Client: How does a nanobody cover a greasy patch while satisfying the charges around it? My target, biphenyl 2,3-dioxygenase from Alphaproteobacteria, presents hydrophobic strands bordered by acidic loops.

The target sequence: MSLGHGDLSKASLLSPEELEQSVVITDPSLPDNPMIFISEEFEKQTGYSPEESLGKNCRFLQGPETDPLAIEVIRKALSEKDELTIDILNYAKNGAKFWNRLRIRPLYSDSGEVLFFAGAQNPISKESVRPNSIKRISD

The starting nanobody: EVQLVESGGGLVQPGRSLTLSCAASGSSISLDLMGWYRQAPGKQRELVAAIIFTLTKYADSVKGRFTISRDNAKNSIYLQMNSLRPEDTALYYCARAPLTRSRFDYWGQGTQVTVSS

Predicted complex (target, then binder):
Amino acid sequence: MSLGHGDLSKASLLSPEELEQSVVITDPSLPDNPMIFISEEFEKQTGYSPEESLGKNCRFLQGPETDPLAIEVIRKALSEKDELTIDILNYAKNGAKFWNRLRIRPLYSDSGEVLFFAGAQNPISKESVRPNSIKRISD
Amino acid sequence: EVQLVESGGGLVQPGRSLTLSCAASGSSISLDLMGWYRQAPGKQRELVAAIIFTLTKYADSVKGRFTISRDNAKNSIYLQMNSLRPEDTALYYCARAPLTRSRFDYWGQGTQVTVSS
Repeated sequence: MSLGHGDLSKASLLSPEELEQSVVITDPSLPDNPMIFISEEFEKQTGYSPEESLGKNCRFLQGPETDPLAIEVIRKALSEKDELTIDILNYAKNGAKFWNRLRIRPLYSDSGEVLFFAGAQNPISKESVRPNSIKRISD
Repeated sequence: EVQLVESGGGLVQPGRSLTLSCAASGSSISLDLMGWYRQAPGKQRELVAAIIFTLTKYADSVKGRFTISRDNAKNSIYLQMNSLRPEDTALYYCARAPLTRSRFDYWGQGTQVTVSS
């Protein structure tokens, strides 16, 4: 199945709900599951523009203090096409660390093929951080 | 109740164009993965096109000929079908996967497209 990129220069076509959420869409049919869409709120949270973010894997937000176990849990969930909620330390463009409660879910075709992954980012306080674990969708 | 209602099907000659519409009732589709599927007699249902936000995907058999679009103000999606071929003959379904779900859980009744000379 051939893939088309949306025209991200037309972010004004997004609904108010989409504009208020920090969301990325990735495409697992492309090498390394790159981000192909980022919301305006993602840009505000991270400081990275669409030019800097699109075509990259979300790991570029990780850094020296990011827990390697969290990285492995995310990798496993993506490879197994599982839904995941996990707290991970990310780095903004200015170098500021922030805790992100990341929710990842696959978006399936009727035949069970993953068309996209959706990732929602929610900044949380350090006091809210939970231990790294793989959780089932019902968590 | 939440429903998806397709329209715009019909009998057309090969090489002609047709536009399908799908109106969603109830909640907004603005955050949803939306799709067009088709099923020819004796065949399995197959994805034709999908759209989420501004991002689209197409089956190889329709790429370059079909275009999916979304109009959030009308809570609707469309399928522009150009250069129709006899093998495009099928019952076409609109499908919806809310962003809170991972699967296409909502389906319309379908609209028939028949391409013959």

Consultant: At the start, binder F53 and L55 cover target I25 and F37, while binder K57 and R45 form salt bridges with target D27 and D110, respectively. Numbering is sequential along each chain, without an antibody scheme. All structures and binding outcomes here are computed, and none has experimental support.

Client: What about Y to D at position 58 in CDR2, with S to Y at position 102 in CDR3?

Consultant: That candidate is predicted to bind more weakly. Binder Y58 only grazes the target, but S102 hydrogen-bonds to the backbone of target P106 and Y108. Tyrosine might crowd that pairing, though the candidate has no reliable pose and either substitution could be responsible.

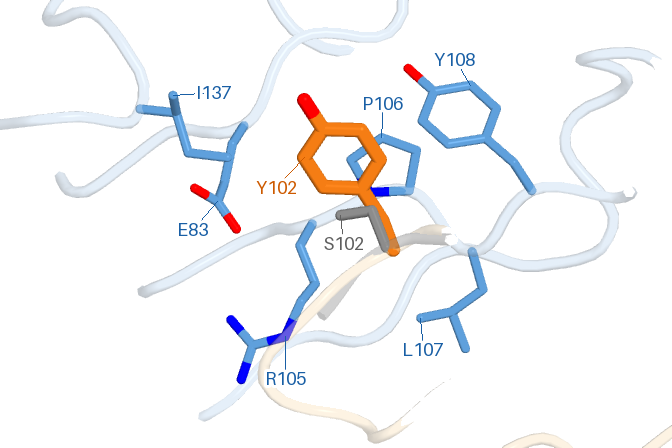
S to Y at position 102, overlaid on the earlier pose, with the old side chain gray, the new one orange and target residues, including P106 and Y108, blue. Here and below, any dashes link polar atoms that lie close in one sampled model; only those that persist from model to model count as bonds in the text.

Client: And L to Y at position 33, in CDR1?

Consultant: Predicted binding is weaker, so the start remains the incumbent. Binder L33 rests against target L107 and F116. A larger ring with a hydroxyl may fit that hydrophobic spot poorly, but the candidate's placement is uncertain.

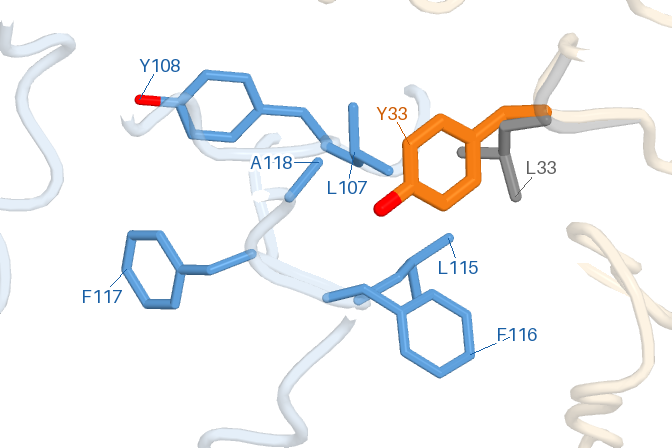
L to Y at position 33, overlaid on the earlier pose near target L107 and F116.

Client: F to V at position 53 in CDR2, plus F to N at position 104 in CDR3?

Consultant: This pair is predicted to bind more weakly. Binder F53 contacts target L14, E18, I25 and F37, while binder F104 meets target Y108 and S109. Removing both rings plausibly sacrifices buried surface, though no dependable pose confirms it.

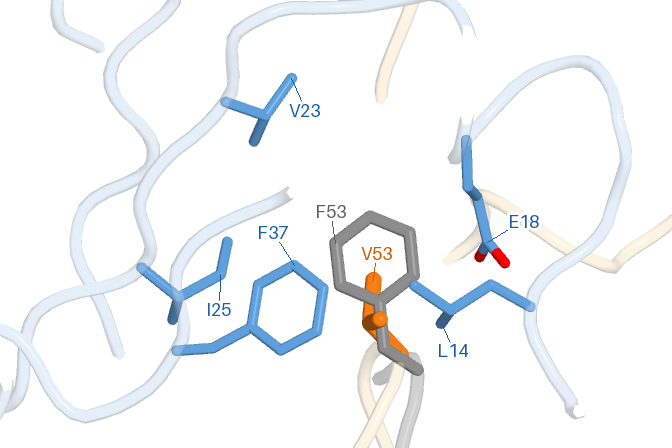
F to V at position 53, overlaid on the earlier pose near target I25 and F37.

Client: In CDR1, S to Y at position 30 and L to A at position 31?

Consultant: The candidate is predicted to bind more tightly and becomes the incumbent. Binder S30's hydrogen bond to target S15 gives way to Y30 brushing target L3 and F37. Binder L31 leans on target E17 and E18, whereas A31 holds no lasting contact. The pose shifts, and these local contacts don't explain the gain.

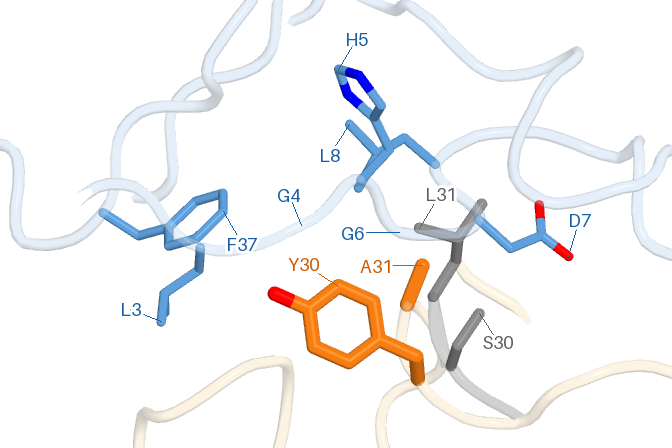
S to Y at position 30 and L to A at position 31 near target L3 and F37, with the old binder overlaid on the new pose.

Client: What does L to W at position 99, in CDR3, do?

Consultant: It tightens predicted binding and is carried forward. Both residues make a backbone hydrogen bond to target R105, but leucine lies against that arginine, while tryptophan reaches target E18 on a helix and V23 on a strand. Its broad ring probably buries more surface.

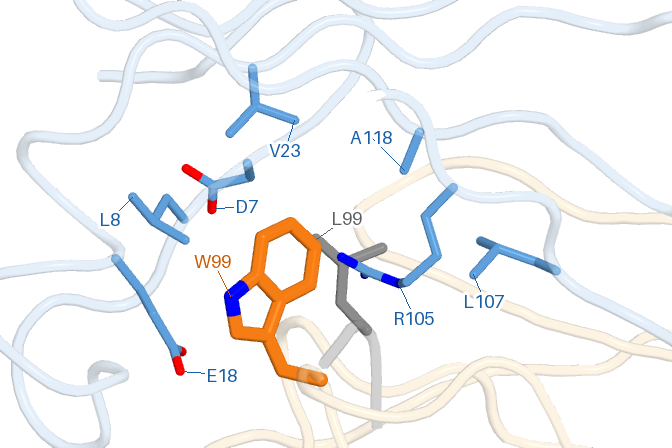
L to W at position 99, with target E18, V23 and R105.

Client: F to W at position 53, together with L to F at position 55?

Consultant: This candidate is expected to bind far more weakly. Both CDR2 residues cover target I25 and F37, with binder L55 also reaching target I36 and F116. Enlarging both may overfill the patch, although the resulting arrangement is unresolved.

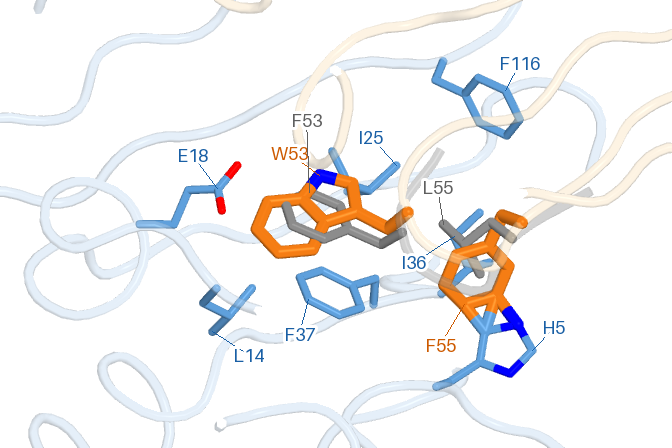
F to W at position 53 and L to F at position 55, with target I25, I36, F37 and F116.

Client: I to Y at position 52 in CDR2, and R to Y at position 101 in CDR3?

Consultant: The prediction is much weaker binding. Binder I52 sits against target F116, while binder R101 only skims target R105 and L107. Crowding near F116 is one possibility, but the candidate cannot be placed confidently and neither substitution is isolated.

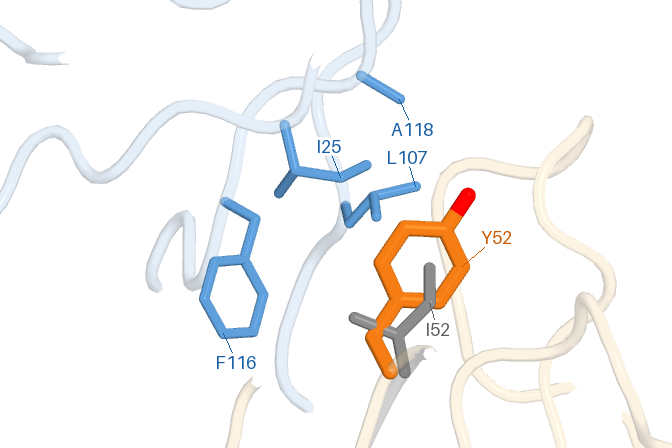
I to Y at position 52, overlaid on the earlier pose near target L107 and F116.

Client: How about A to L at position 31?

Consultant: With leucine restored, the nanobody is predicted to bind far more weakly. Binder A31 lightly touches target L14 and E18. Leucine settles against E18, and binder R101 gains a backbone hydrogen bond to target R105. Those contacts don't explain the loss, but the comparison favors alanine in this background.

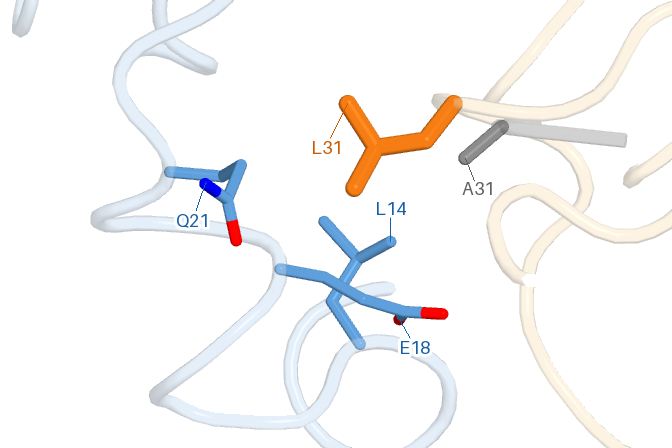
A to L at position 31, with target L14, E18 and Q21.

Client: R to I at position 103, in CDR3?

Consultant: Modelled binding is far weaker. Either side chain contacts target Y108, and binder L33 even gains contact with target L107. Arginine's charge may suit the acidic surroundings, or branched isoleucine may strain the loop; the contacts alone don't tell us.

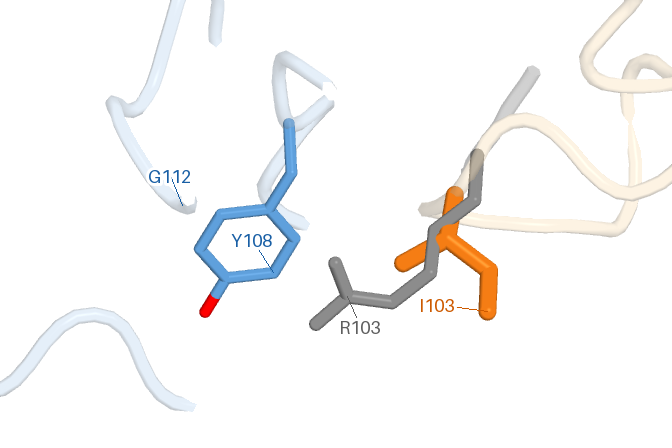
R to I at position 103, with target Y108 and G112.

Client: W to T at position 99, with F to M at position 104?

Consultant: The candidate is predicted to bind more weakly. Binder T99 keeps the backbone bond to target R105 but loses target E18 and V23. Binder M104 merely grazes target Y108, where phenylalanine lay against S109. New backbone bonds from binder T100 and R101 to target R103 and R105 apparently fail to compensate for the lost rings.

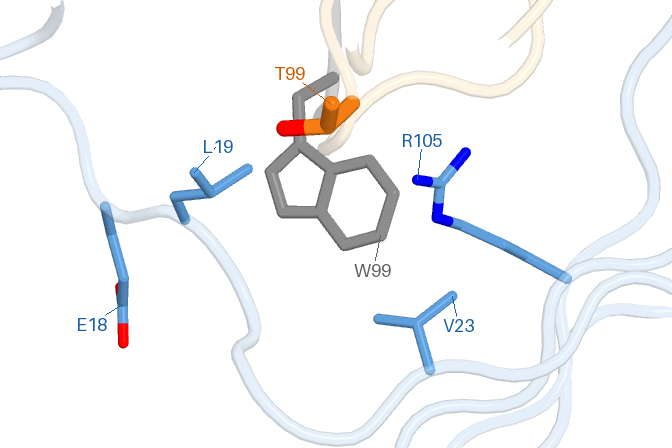
W to T at position 99, with target E18, V23 and R105.

Client: And K to E at position 57, in CDR2?

Consultant: It is predicted to bind far more weakly. Binder K57 forms a salt bridge with target D27, hydrogen-bonds to target S29 and the L115 backbone, and lies along target L115 and F116. Glutamate would probably repel D27 and cannot donate those bonds. No trustworthy pose emerges.

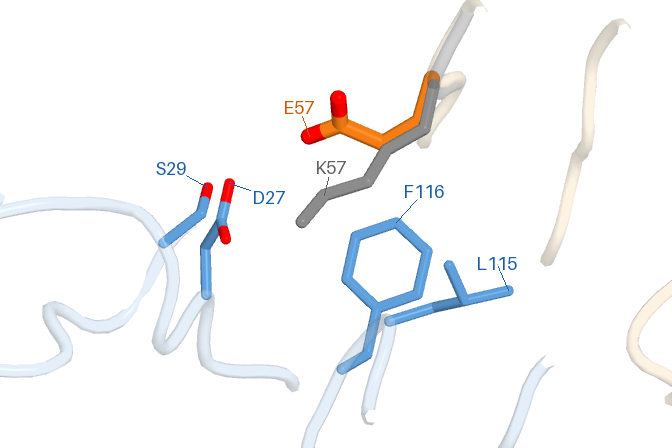
K to E at position 57, overlaid on the earlier pose near target D27, S29, L115 and F116.

Client: What happens with A to W at position 31?

Consultant: Computed binding weakens. Tryptophan spreads across target L8, L14, E18, Q21 and V23, and binder Y30 gains target A11, so broader contact is no guarantee. Since leucine fares worse than this larger residue, size alone doesn't explain the preference for alanine.

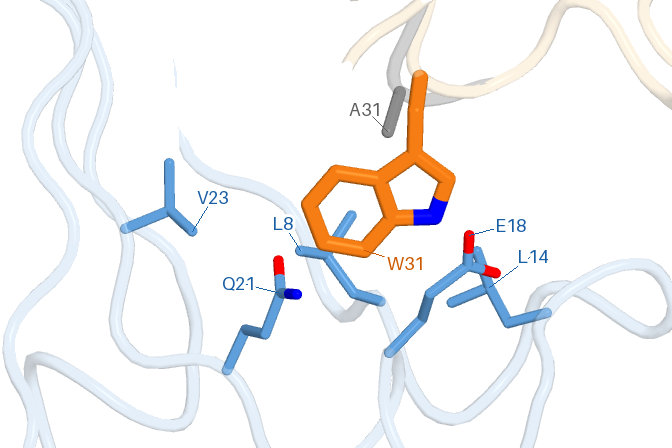
A to W at position 31, with target L8, L14, E18, Q21 and V23.

Client: Y to N at position 30, plus L to I at position 33?

Consultant: That combination is expected to bind much more weakly. In the incumbent, binder Y30 rests on target L8 and L14, and binder L33 on target F116. A small polar amide and a differently branched chain could each disturb hydrophobic packing, but the candidate's pose is uncertain.

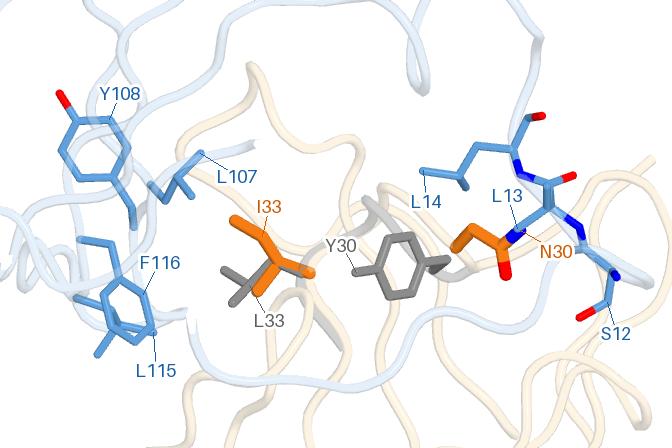
Y to N at position 30 and L to I at position 33, overlaid on the earlier pose near target L14 and F116.

Client: I to F at position 29 in CDR1, with F to L at position 104?

Consultant: Predicted binding is far weaker. Neither residue at binder position 29 steadily touches the target, and binder L104 retains target S109. Elsewhere, binder L47 loses target L115, binder L55 loses target F116, and binder K57 loses its bond to target S29. Either substitution might be unsettling the wider interface.

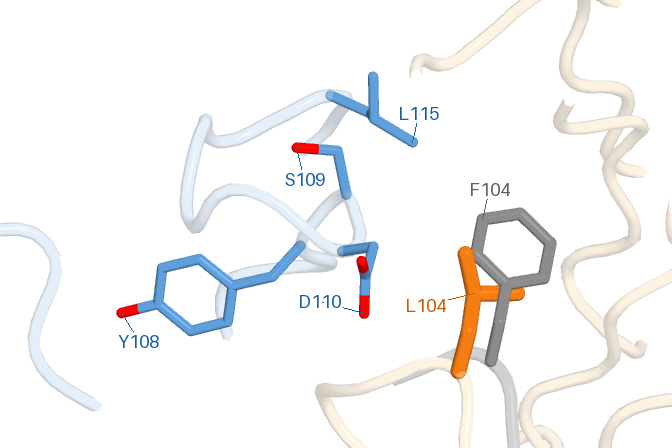
F to L at position 104, with target Y108, S109, D110 and L115.

Client: T to G at position 100, in CDR3?

Consultant: This candidate is predicted to bind far more tightly and becomes the incumbent. Both residues only brush target R103 and R105. However, binder F53 gains target V23, and binder W99 trades its backbone bond to target R105 for a hydrogen bond to target Q21. Glycine's flexibility may let the neighboring ring settle better.

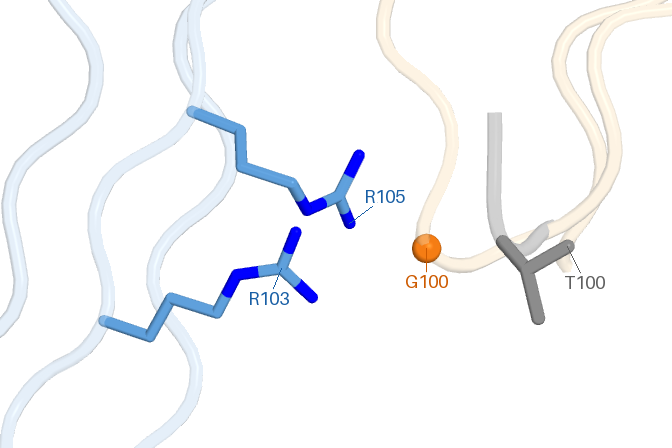
T to G at position 100, with target R103 and R105.

Client: What about F to W at position 53 alone?

Consultant: It is predicted to bind far more weakly, so phenylalanine stays. Both rings contact target V23, I25 and F37, leaving the loss unexplained by contacts. The bulkier indole may match that surface less well.

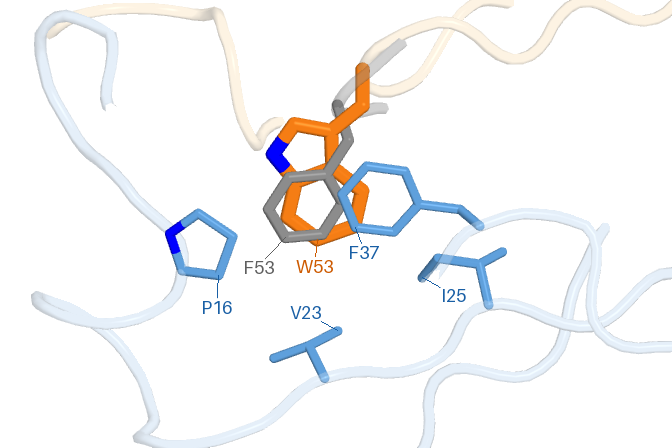
F to W at position 53, with target V23, I25 and F37.

Client: Which design comes out best overall?

Consultant: The incumbent carrying Y30, A31, W99 and G100. It is predicted to bind far more tightly than the start, with a confidently modelled interface.

Its sequence: EVQLVESGGGLVQPGRSLTLSCAASGSSIYADLMGWYRQAPGKQRELVAAIIFTLTKYADSVKGRFTISRDNAKNSIYLQMNSLRPEDTALYYCARAPWGRSRFDYWGQGTQVTVSS

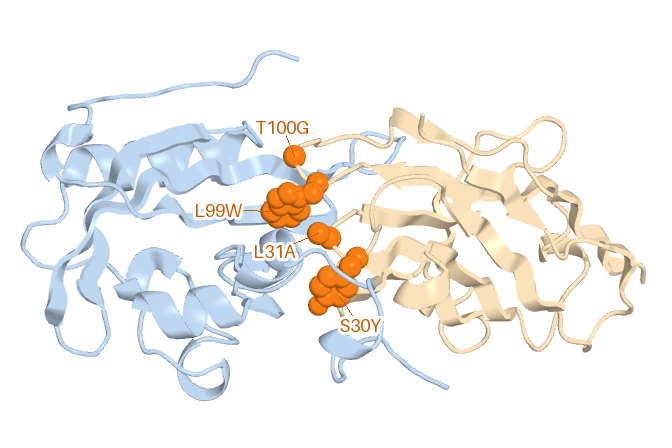
The whole final complex, with the target pale blue, the binder pale orange and side chains that differ from the start as orange spheres.

Client: So what does this target want from a binder?

Consultant: The predictions favor a closely fitted hydrophobic center: binder L33, I52 and L55 against target F116, binder F53 over target V23, I25 and F37, and binder W99 against target V23 and A118. Around it, they favor positive binder K57 and R45 opposite target D27 and D110. Binder S102 pairs with the backbone of target Y108, while binder R103 and F104 cover target Y108 and S109. The binder's framework adds L47 against target L115, and Y37 and W107 against target D110.

They also favor small residues at binder positions 31 and 100, despite little direct contact. They argue against reversing the charge at binder position 57, replacing arginine with isoleucine at 103, or introducing tyrosine at 33 or tryptophan at 53. Here, fit appears to matter more than added bulk.